# Mutating a nanobody against a Bacteroidota ATPase

Our target is an ATPase from a Bacteroidota bacterium.

Target sequence: MKAKAKRIIITGPESTGKSTLSKQLANYYQTIYLPEYARTYIENLNRHYNYNDLVKIAKMQIKLEKEFYEKANIFLFIDTGLIITKIWFQEVYNKYPAWLDEAIGDSLPEFYLMCNFDLPWKNDHVRENGSNERRKYLMNRYIQEIESYKVKYYNISGQGKKRLQKAIKYIDNHRKLIIND

Starting nanobody, numbered sequentially along the chain: DVQLVESGGGSVQAGGSLRLSCAASGKTLSLIAMGWFRQAPGKEREGVAAGRLLSGTTYYADSVKGRFTVSLDNAENTVYLQMNSLKPEDTALYYCAAEPGSFGSGLSRRFYAYWGQGTQVTVSS

The two are predicted to dock like this:
């Protein structure tokens, strides 16, 4: 019998910090991370995406997660994950393929690291008025989806090395809690 | 569904200013980006200025940097384009655009799902 790698998904709304954190964690734990496939797919289109594009994205994400899972050492870090794809289907099309629920349920992580909106507002030309309601709406959608699968999540805040150190602390503490040795 | 309604277009002399507005209605809380594009006669539609609703990050075409300012009012689901120091080459039909997906990326028209009907800006020499 061989030890299975454990999935840890770095998720949350649009954030350049998810990819950086995923890479940093993979380096720290001497393993690999799966980059966000959807971004590569969308950026290489010469047109706006449609429903079938999201279907292709979801199927390729499932395939890549399986392939990377077989190669990972102890942990597989996943940038973004399938719950974001499901929410994307729902927000744009008000529907999604039923098989996506099964795929998410078959590949649940040990927990999610939720990247947060606690970064500073970047532009003095954009009014901050009302941004809290939109941020709350989106965070509630992510949290509801995660909780529907009964998986824990940890909020990740801060920047730079402190952000990475917080993530490492959550991973190491969670690992201690599930290990009887 | 999202509907976009532009206003504020018109005619001005070179060196003048205009402010465009675009109000979004419908399923607006899922929007993550809004912006402005323009199309002059005989040319392709090009990105002018855009902003991300969650972070406040903005993007500008090089031809308008320092002259145009995009601003976003998240509470009113409205994007504005303040156009200063207008030039005859700014004459175009200006479109509002919005994106509900996770990947609104700057000024490429391919990243925006929803479009307004456009408002004309004419700059006389």
């Amino acid at each position: 019998m061989k030890a299975k790698a454990k999935r840890i998904i770095i998720t949350g709304p649009e954030s350049t910090g998810k990819s950086t954190l995923s890479k940093q964690l993979a380096n720290y734990y001497q393993t690999i991370y799966l980059p966000e496939y959807a971004r590569t797919y969308i950026e290489n289109l010469n047109r706006h995406y449609n429903y079938n594009d999201l279907v292709k994205i979801a199927k390729m994400q499932i395939k890549l997660e399986k392939e990377f899972y077989e190669k990972a050492n102890i942990f597989l870090f996943i940038d973004t994950g399938l719950i974001i794809t499901k929410i994307w289907f729902q927000e744009v099309y008000n529907k999604y393929p039923a098989w996506l629920d099964e795929a998410i349920g078959d590949s649940l992580p040990e927990f999610y690291l939720m990247c947060n909106f606690d970064l500073p507002w970047k532009n003095d030309h954009v009014r901050e008025n009302g941004s809290n309601e939109r941020r709350k709406y989106l965070m509630n959608r992510y949290i509801q989806e995660i909780e529907s699968y009964k998986v824990k999540y940890y909020n990740i805040s801060g920047q730079g090395k402190k952000r990475l150190q917080k993530a490492i602390k959550y991973i190491d503490n969670h690992r201690k809690l599930i290990i009887n040795d | 569904d999202v509907q976009l309604v532009e206003s504020g277009g018109g005619s001005v002399q070179a060196g003048g200013s205009l402010r465009l507005s675009c109000a979004a209605s419908g399923k607006t809380l899922s929007l993550i980006a809004m912006g402005w594009f323009r199309q002059a006669p005989g040319k392709e539609r090009e990105g002018v200025a855009a902003g991300r609703l969650l972070s406040g990050t903005t993007y500008y075409a090089d031809s308008v940097k320092g002259r145009f300012t995009v601003s976003l009012d998240n509470a009113e689901n409205t994007v504005y384009l303040q156009m200063n120091s207008l030039k005859p080459e700014d004459t175009a039909l200006y479109y509002c655009a919005a994106e509900p997906g996770s990947f609104g990326s700057g000024l490429s028209r391919r990243f925006y799902a929803y479009w307004g009907q456009g408002t004309q800006v004419t700059v006389s020499s």

Every structure and binding outcome we discuss is a computer prediction, not a measurement.

1. We begin with Ser102Pro, in the binder's CDR3. The complex is predicted to be tighter than with the starting design. Serine only grazes the target's Glu14, Ile84 and Trp88, whereas proline rests against Trp88. Its nonpolar ring probably suits that aromatic surface, and may also stiffen the loop. We keep it.

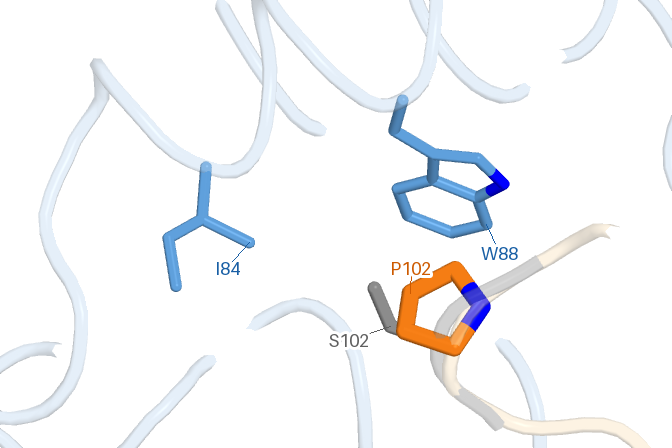
Ser102Pro beside the target's Ile84 and Trp88, with the old side chain in gray, the new one in orange and target residues in blue. In every panel, a dashed line is a polar contact in that particular model; a bond that most other predictions lack is treated as absent in the text.

2. Next comes Pro102Glu, at the same position. According to the prediction, this candidate binds worse than the best design so far. Glutamate forms a salt bridge with the target's Lys18, but gives up Trp88 and lies near the target's Glu14 and Glu36. The lost packing and the acidic neighbors plausibly outweigh the bridge, so proline stays.

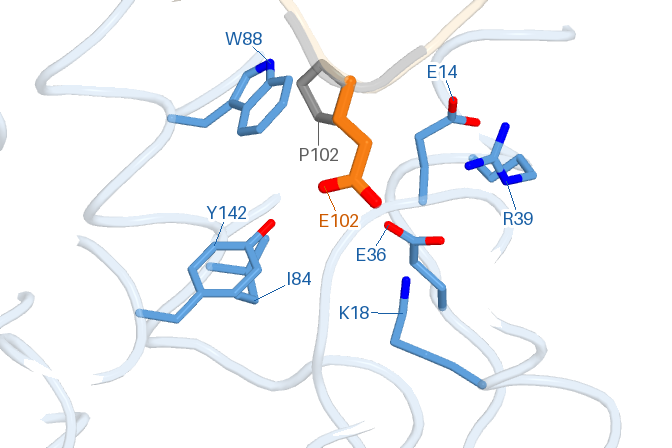
Pro102Glu among target residues including Glu14, Lys18, Glu36 and Trp88.

3. We evaluate Ala113Gly, late in CDR3. This binder is predicted to bind more strongly than the best design so far. Alanine leans on the target's His48, while glycine hydrogen-bonds to it through the backbone. Removing the methyl group may let the main chain settle into position. We carry this mutation forward.

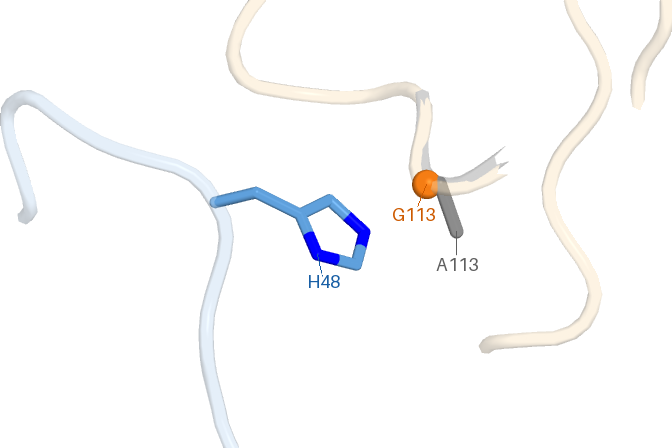
Ala113Gly next to the target's His48.

4. If we introduce Leu54Gly in CDR2, the computed verdict is impaired binding. Leucine nestles against the target's Phe117, Arg134 and Arg135, with a backbone hydrogen bond to Arg135. Glycine loses that bond and hardly reaches these residues. An aromatic ring and the hydrocarbon stems of arginines seem to need a nonpolar partner, so we retain leucine.

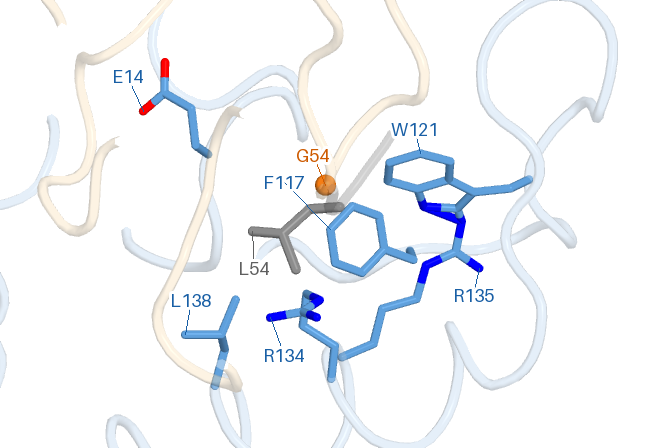
Leu54Gly with target residues including Phe117, Arg134 and Arg135.

5. Here Gly56Tyr, also in CDR2, keeps predicted binding about steady. Glycine skims the target's Trp121, Lys122 and Val126, and tyrosine makes firmer contact with Trp121. Elsewhere, the binder's Leu29 gains the target's Glu133, while the binder's Asn74 loses the target's Ser131. There is apparently room for a ring but no net reward, and glycine remains.

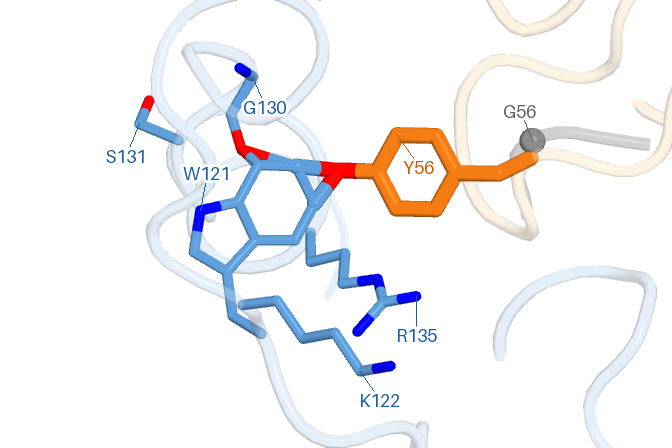
Gly56Tyr near target residues including Trp121 and Lys122.

6. With Phe111Asp in CDR3, the modelled complex is about as tight as with the best design so far. Phenylalanine lies against the target's Ile42, whereas aspartate only brushes the target's His48. The binder's Gly104, however, gains a backbone hydrogen bond to the target's Glu14, which may offset the lost hydrophobic contact. We stay with phenylalanine.

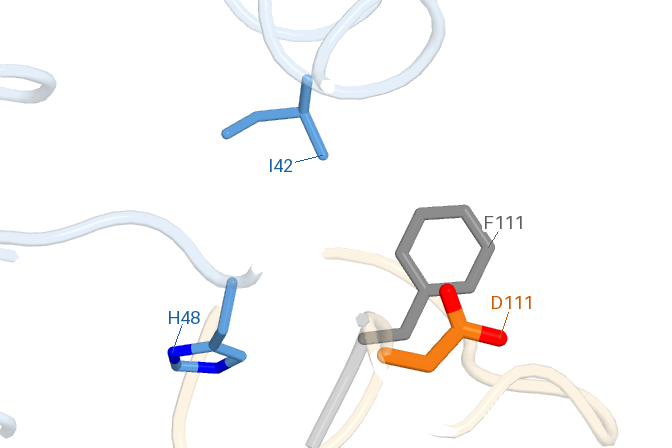
Phe111Asp with the target's Ile42 and His48.

7. This candidate pairs Leu31Ala in CDR1 with Ser55Pro in CDR2. The prediction has it binding far worse than the best design so far. Either residue at 31 scarcely meets the target's Arg134. Proline, which has no amide hydrogen, loses serine's backbone hydrogen bond to the target's Lys122. The binder's Lys27 also loses its salt bridge to the target's Glu91, and the binder's Leu54 its bond to the target's Arg135. Proline may distort CDR2, but we cannot separate the mutations, and we keep neither.

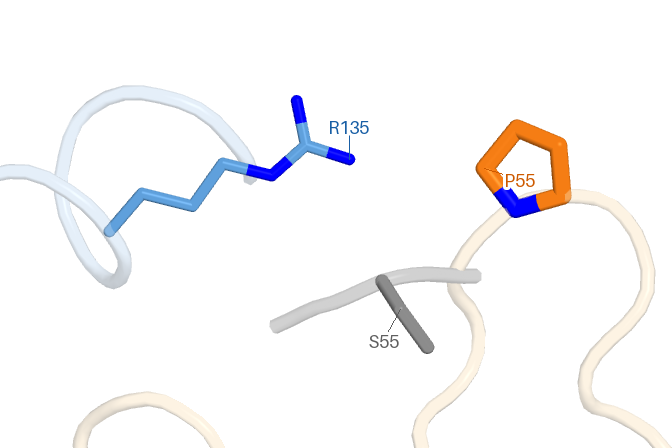
Ser55Pro near the target's Arg135, with the old binder laid onto the new pose.

8. Now we test Ser55Val alone. This binder is expected to bind about as strongly as the best design so far. The backbone bond to the target's Lys122 goes again, but valine finds the target's Ser15 and Phe117. That bond therefore looks replaceable, at least when new packing compensates. Serine stays.

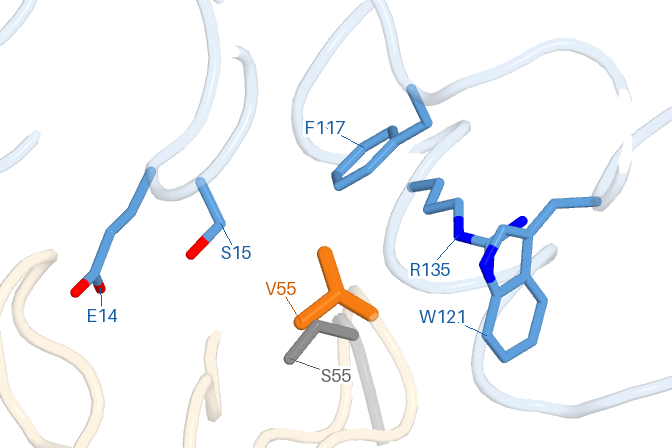
Ser55Val with target residues including Ser15 and Phe117.

9. If we make Leu53Tyr in CDR2, the predicted result is weaker binding. Both side chains sit against the target's Arg134, so the contacts do not explain the drop. We keep leucine.

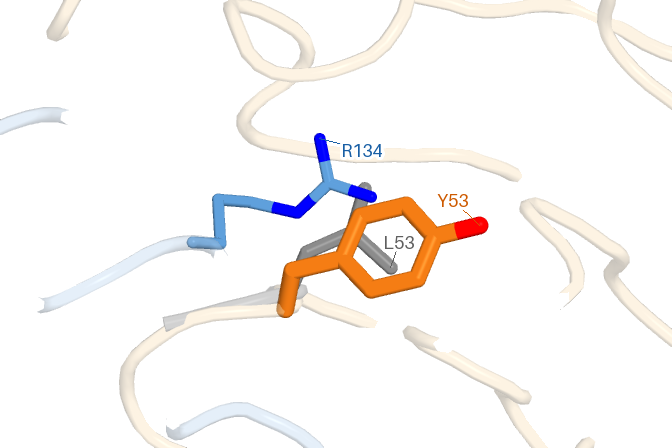
Leu53Tyr beside the target's Arg134.

10. Here Leu54Ser in CDR2 and Pro102Thr in CDR3 together lower predicted binding sharply. The binder cannot be placed reliably, so we have no new contacts to read. Small polar residues replace both the leucine against the target's Phe117 and the proline against the target's Trp88. Either loss could contribute, and we discard the pair.

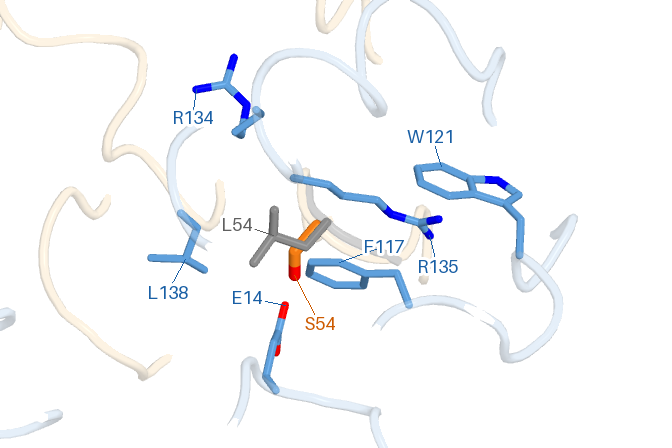
Leu54Ser near target residues including Phe117, Arg134 and Arg135, with the variant laid onto the earlier design's pose.

11. With Phe111Leu in CDR3, the complex is predicted to be looser than with the best design so far. Like aspartate, leucine leaves the target's Ile42 and only grazes the target's His48. This time no new bond compensates, and the binder's Leu54 loses its backbone bond to the target's Arg135. Hydrophobicity alone seems a poor guide at this position, and phenylalanine remains.

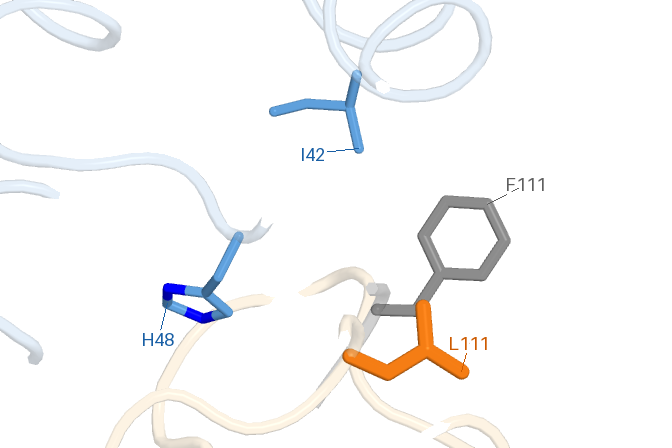
Phe111Leu with the target's Ile42 and His48.

12. According to the prediction, the Gly101Leu candidate, altered in CDR3, binds much like the best design so far. Glycine makes only glancing contact with the target's Tyr49, Trp88 and Val92, while leucine fits against the target's Ile87, Trp88 and Glu91. Further packing appears elsewhere, but the binder's Glu99 loses its hydrogen bonds to the target's His48 and Tyr49. Gains and losses may cancel, and we do not adopt it.

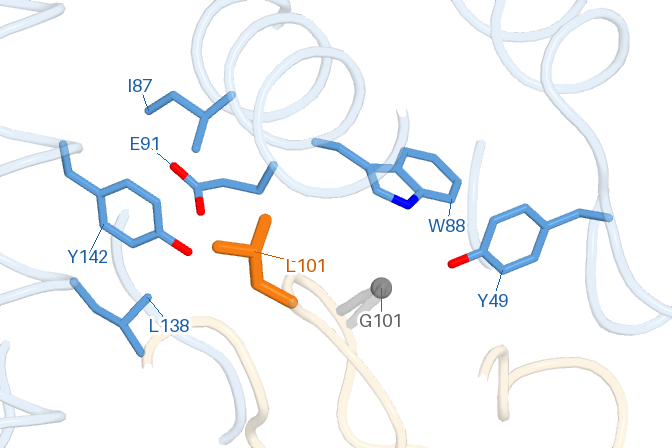
Gly101Leu among target residues including Tyr49, Ile87, Trp88 and Glu91.

13. We evaluate Leu31Arg in CDR1. This binder is predicted to bind far more weakly than the best design so far. Where leucine only approaches the target's Arg134, arginine bonds to it through the backbone, forms a salt bridge with the target's Glu133 and meets the target's Tyr137. But the pose shifts, and the binder's Lys27 lets go of the target's Gln90 and Glu91. The new contacts seem to cost an existing anchor, so leucine stays.

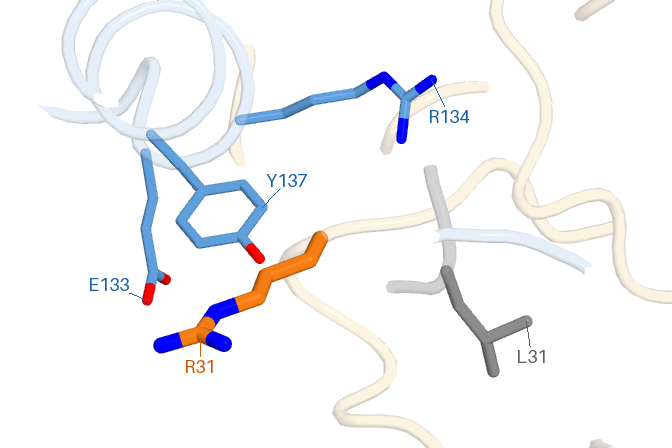
Leu31Arg with the target's Glu133, Arg134 and Tyr137, the old binder laid onto the new pose.

14. If we combine Gly101Met and Ser105Gly in CDR3, the computed verdict is improved binding. Methionine covers the target's Ile87, Trp88 and Glu91, as leucine did, and extends to the target's Leu138 and Tyr142. The binder's Glu99 loses packing against the target's Tyr49 but retains its hydrogen bonds. Neither residue at 105 holds a lasting target contact. Methionine's flexible reach is an appealing explanation, though glycine could help by reshaping the loop, and neither mutation is tested alone. We carry both forward.

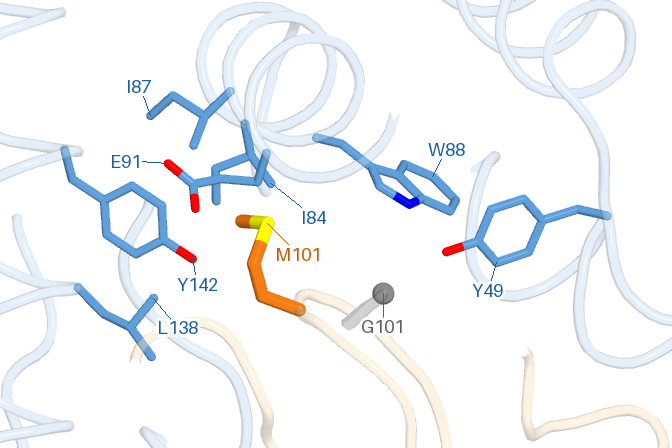
Gly101Met among target residues including Ile87, Trp88, Leu138 and Tyr142.

15. Here Pro102Asn in CDR3 lowers predicted binding. Proline now rests against the target's Ile84 and Trp88, and asparagine makes only faint contact with either. The binder's neighboring Met101 also slips away from the target's Leu138. As with serine and glutamate, a polar side chain seems a poorer match than proline, which we retain.

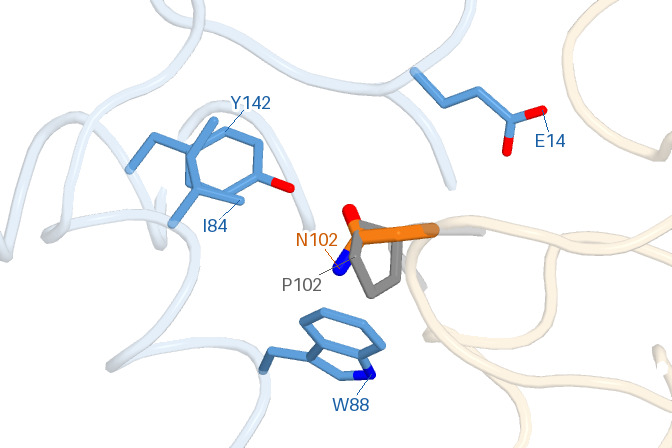
Pro102Asn with the target's Glu14, Ile84, Trp88 and Tyr142.

16. With Ser30Thr in CDR1 and Phe103His in CDR3, the modelled complex is far looser than with the best design so far. Threonine preserves serine's contact with the target's Glu91. Histidine keeps phenylalanine's contacts with the target's Glu36, Ala38, Arg39 and Ile42, and hydrogen-bonds to Glu36, but loses the target's Trp88. In the binder's framework, Leu72 and Asp73 lose their bonds to the target's Arg127, and Asn74 its backbone bond to the target's Arg134. The more polar ring is a suspect, but its effect is not isolated. We keep neither mutation.

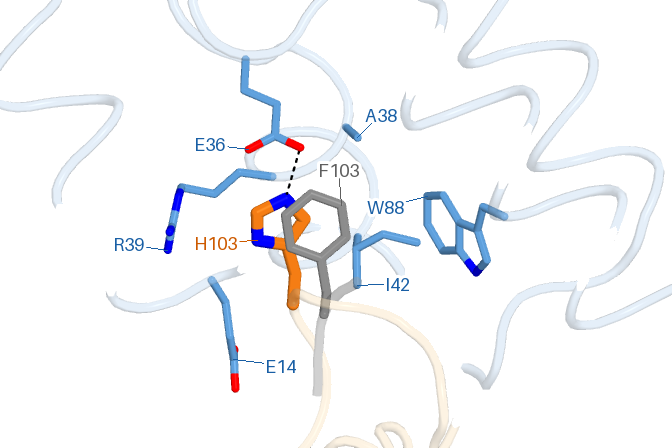
Phe103His among target residues including Glu36, Arg39, Ile42 and Trp88.

The best design overall is candidate 14, carrying Gly101Met, Ser102Pro, Ser105Gly and Ala113Gly, all in CDR3. It is predicted to bind far better than the starting nanobody, with a confidently modelled interface.

Final sequence: DVQLVESGGGSVQAGGSLRLSCAASGKTLSLIAMGWFRQAPGKEREGVAAGRLLSGTTYYADSVKGRFTVSLDNAENTVYLQMNSLKPEDTALYYCAAEPMPFGGGLSRRFYGYWGQGTQVTVSS

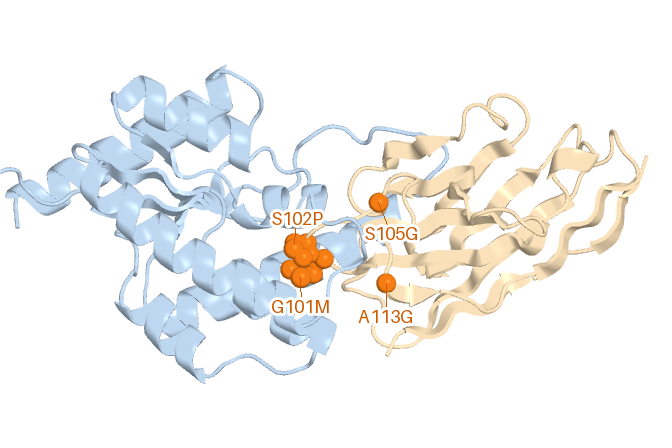
The whole final complex, with the target in pale blue, the binder in pale orange and side chains that differ from the start as orange spheres.

So what does this target want? The predictions favor nonpolar CDR3 side chains around the target's Trp88: proline at binder position 102, phenylalanine at 103, and methionine at 101, accompanied by glycine at 105. They also favor glycine at 113, whose backbone bonds to the target's His48. In CDR2, they favor leucine at 53 against the target's Arg134, and leucine at 54 against the target's Phe117 and Arg135.

Polar contacts surround this packing. The binder's Lys27 pairs with the target's Glu91, its Arg52 with the target's Glu14, and its Glu99 with the target's His48 and Tyr49. The framework participates too, with the binder's Leu72, Asp73 and Asn74 holding the target's Arg127. These positions are never mutated, so their importance is inferred.

The predictions argue against polar residues at binder position 102, glycine at 54, tyrosine at 53, arginine at 31 and leucine at 111. Valine at 55, tyrosine at 56 and aspartate at 111 are tolerated without gain. Above all, the predictions favor adding contacts while preserving those already in place, because a new salt bridge or hydrogen bond can cost more than it brings.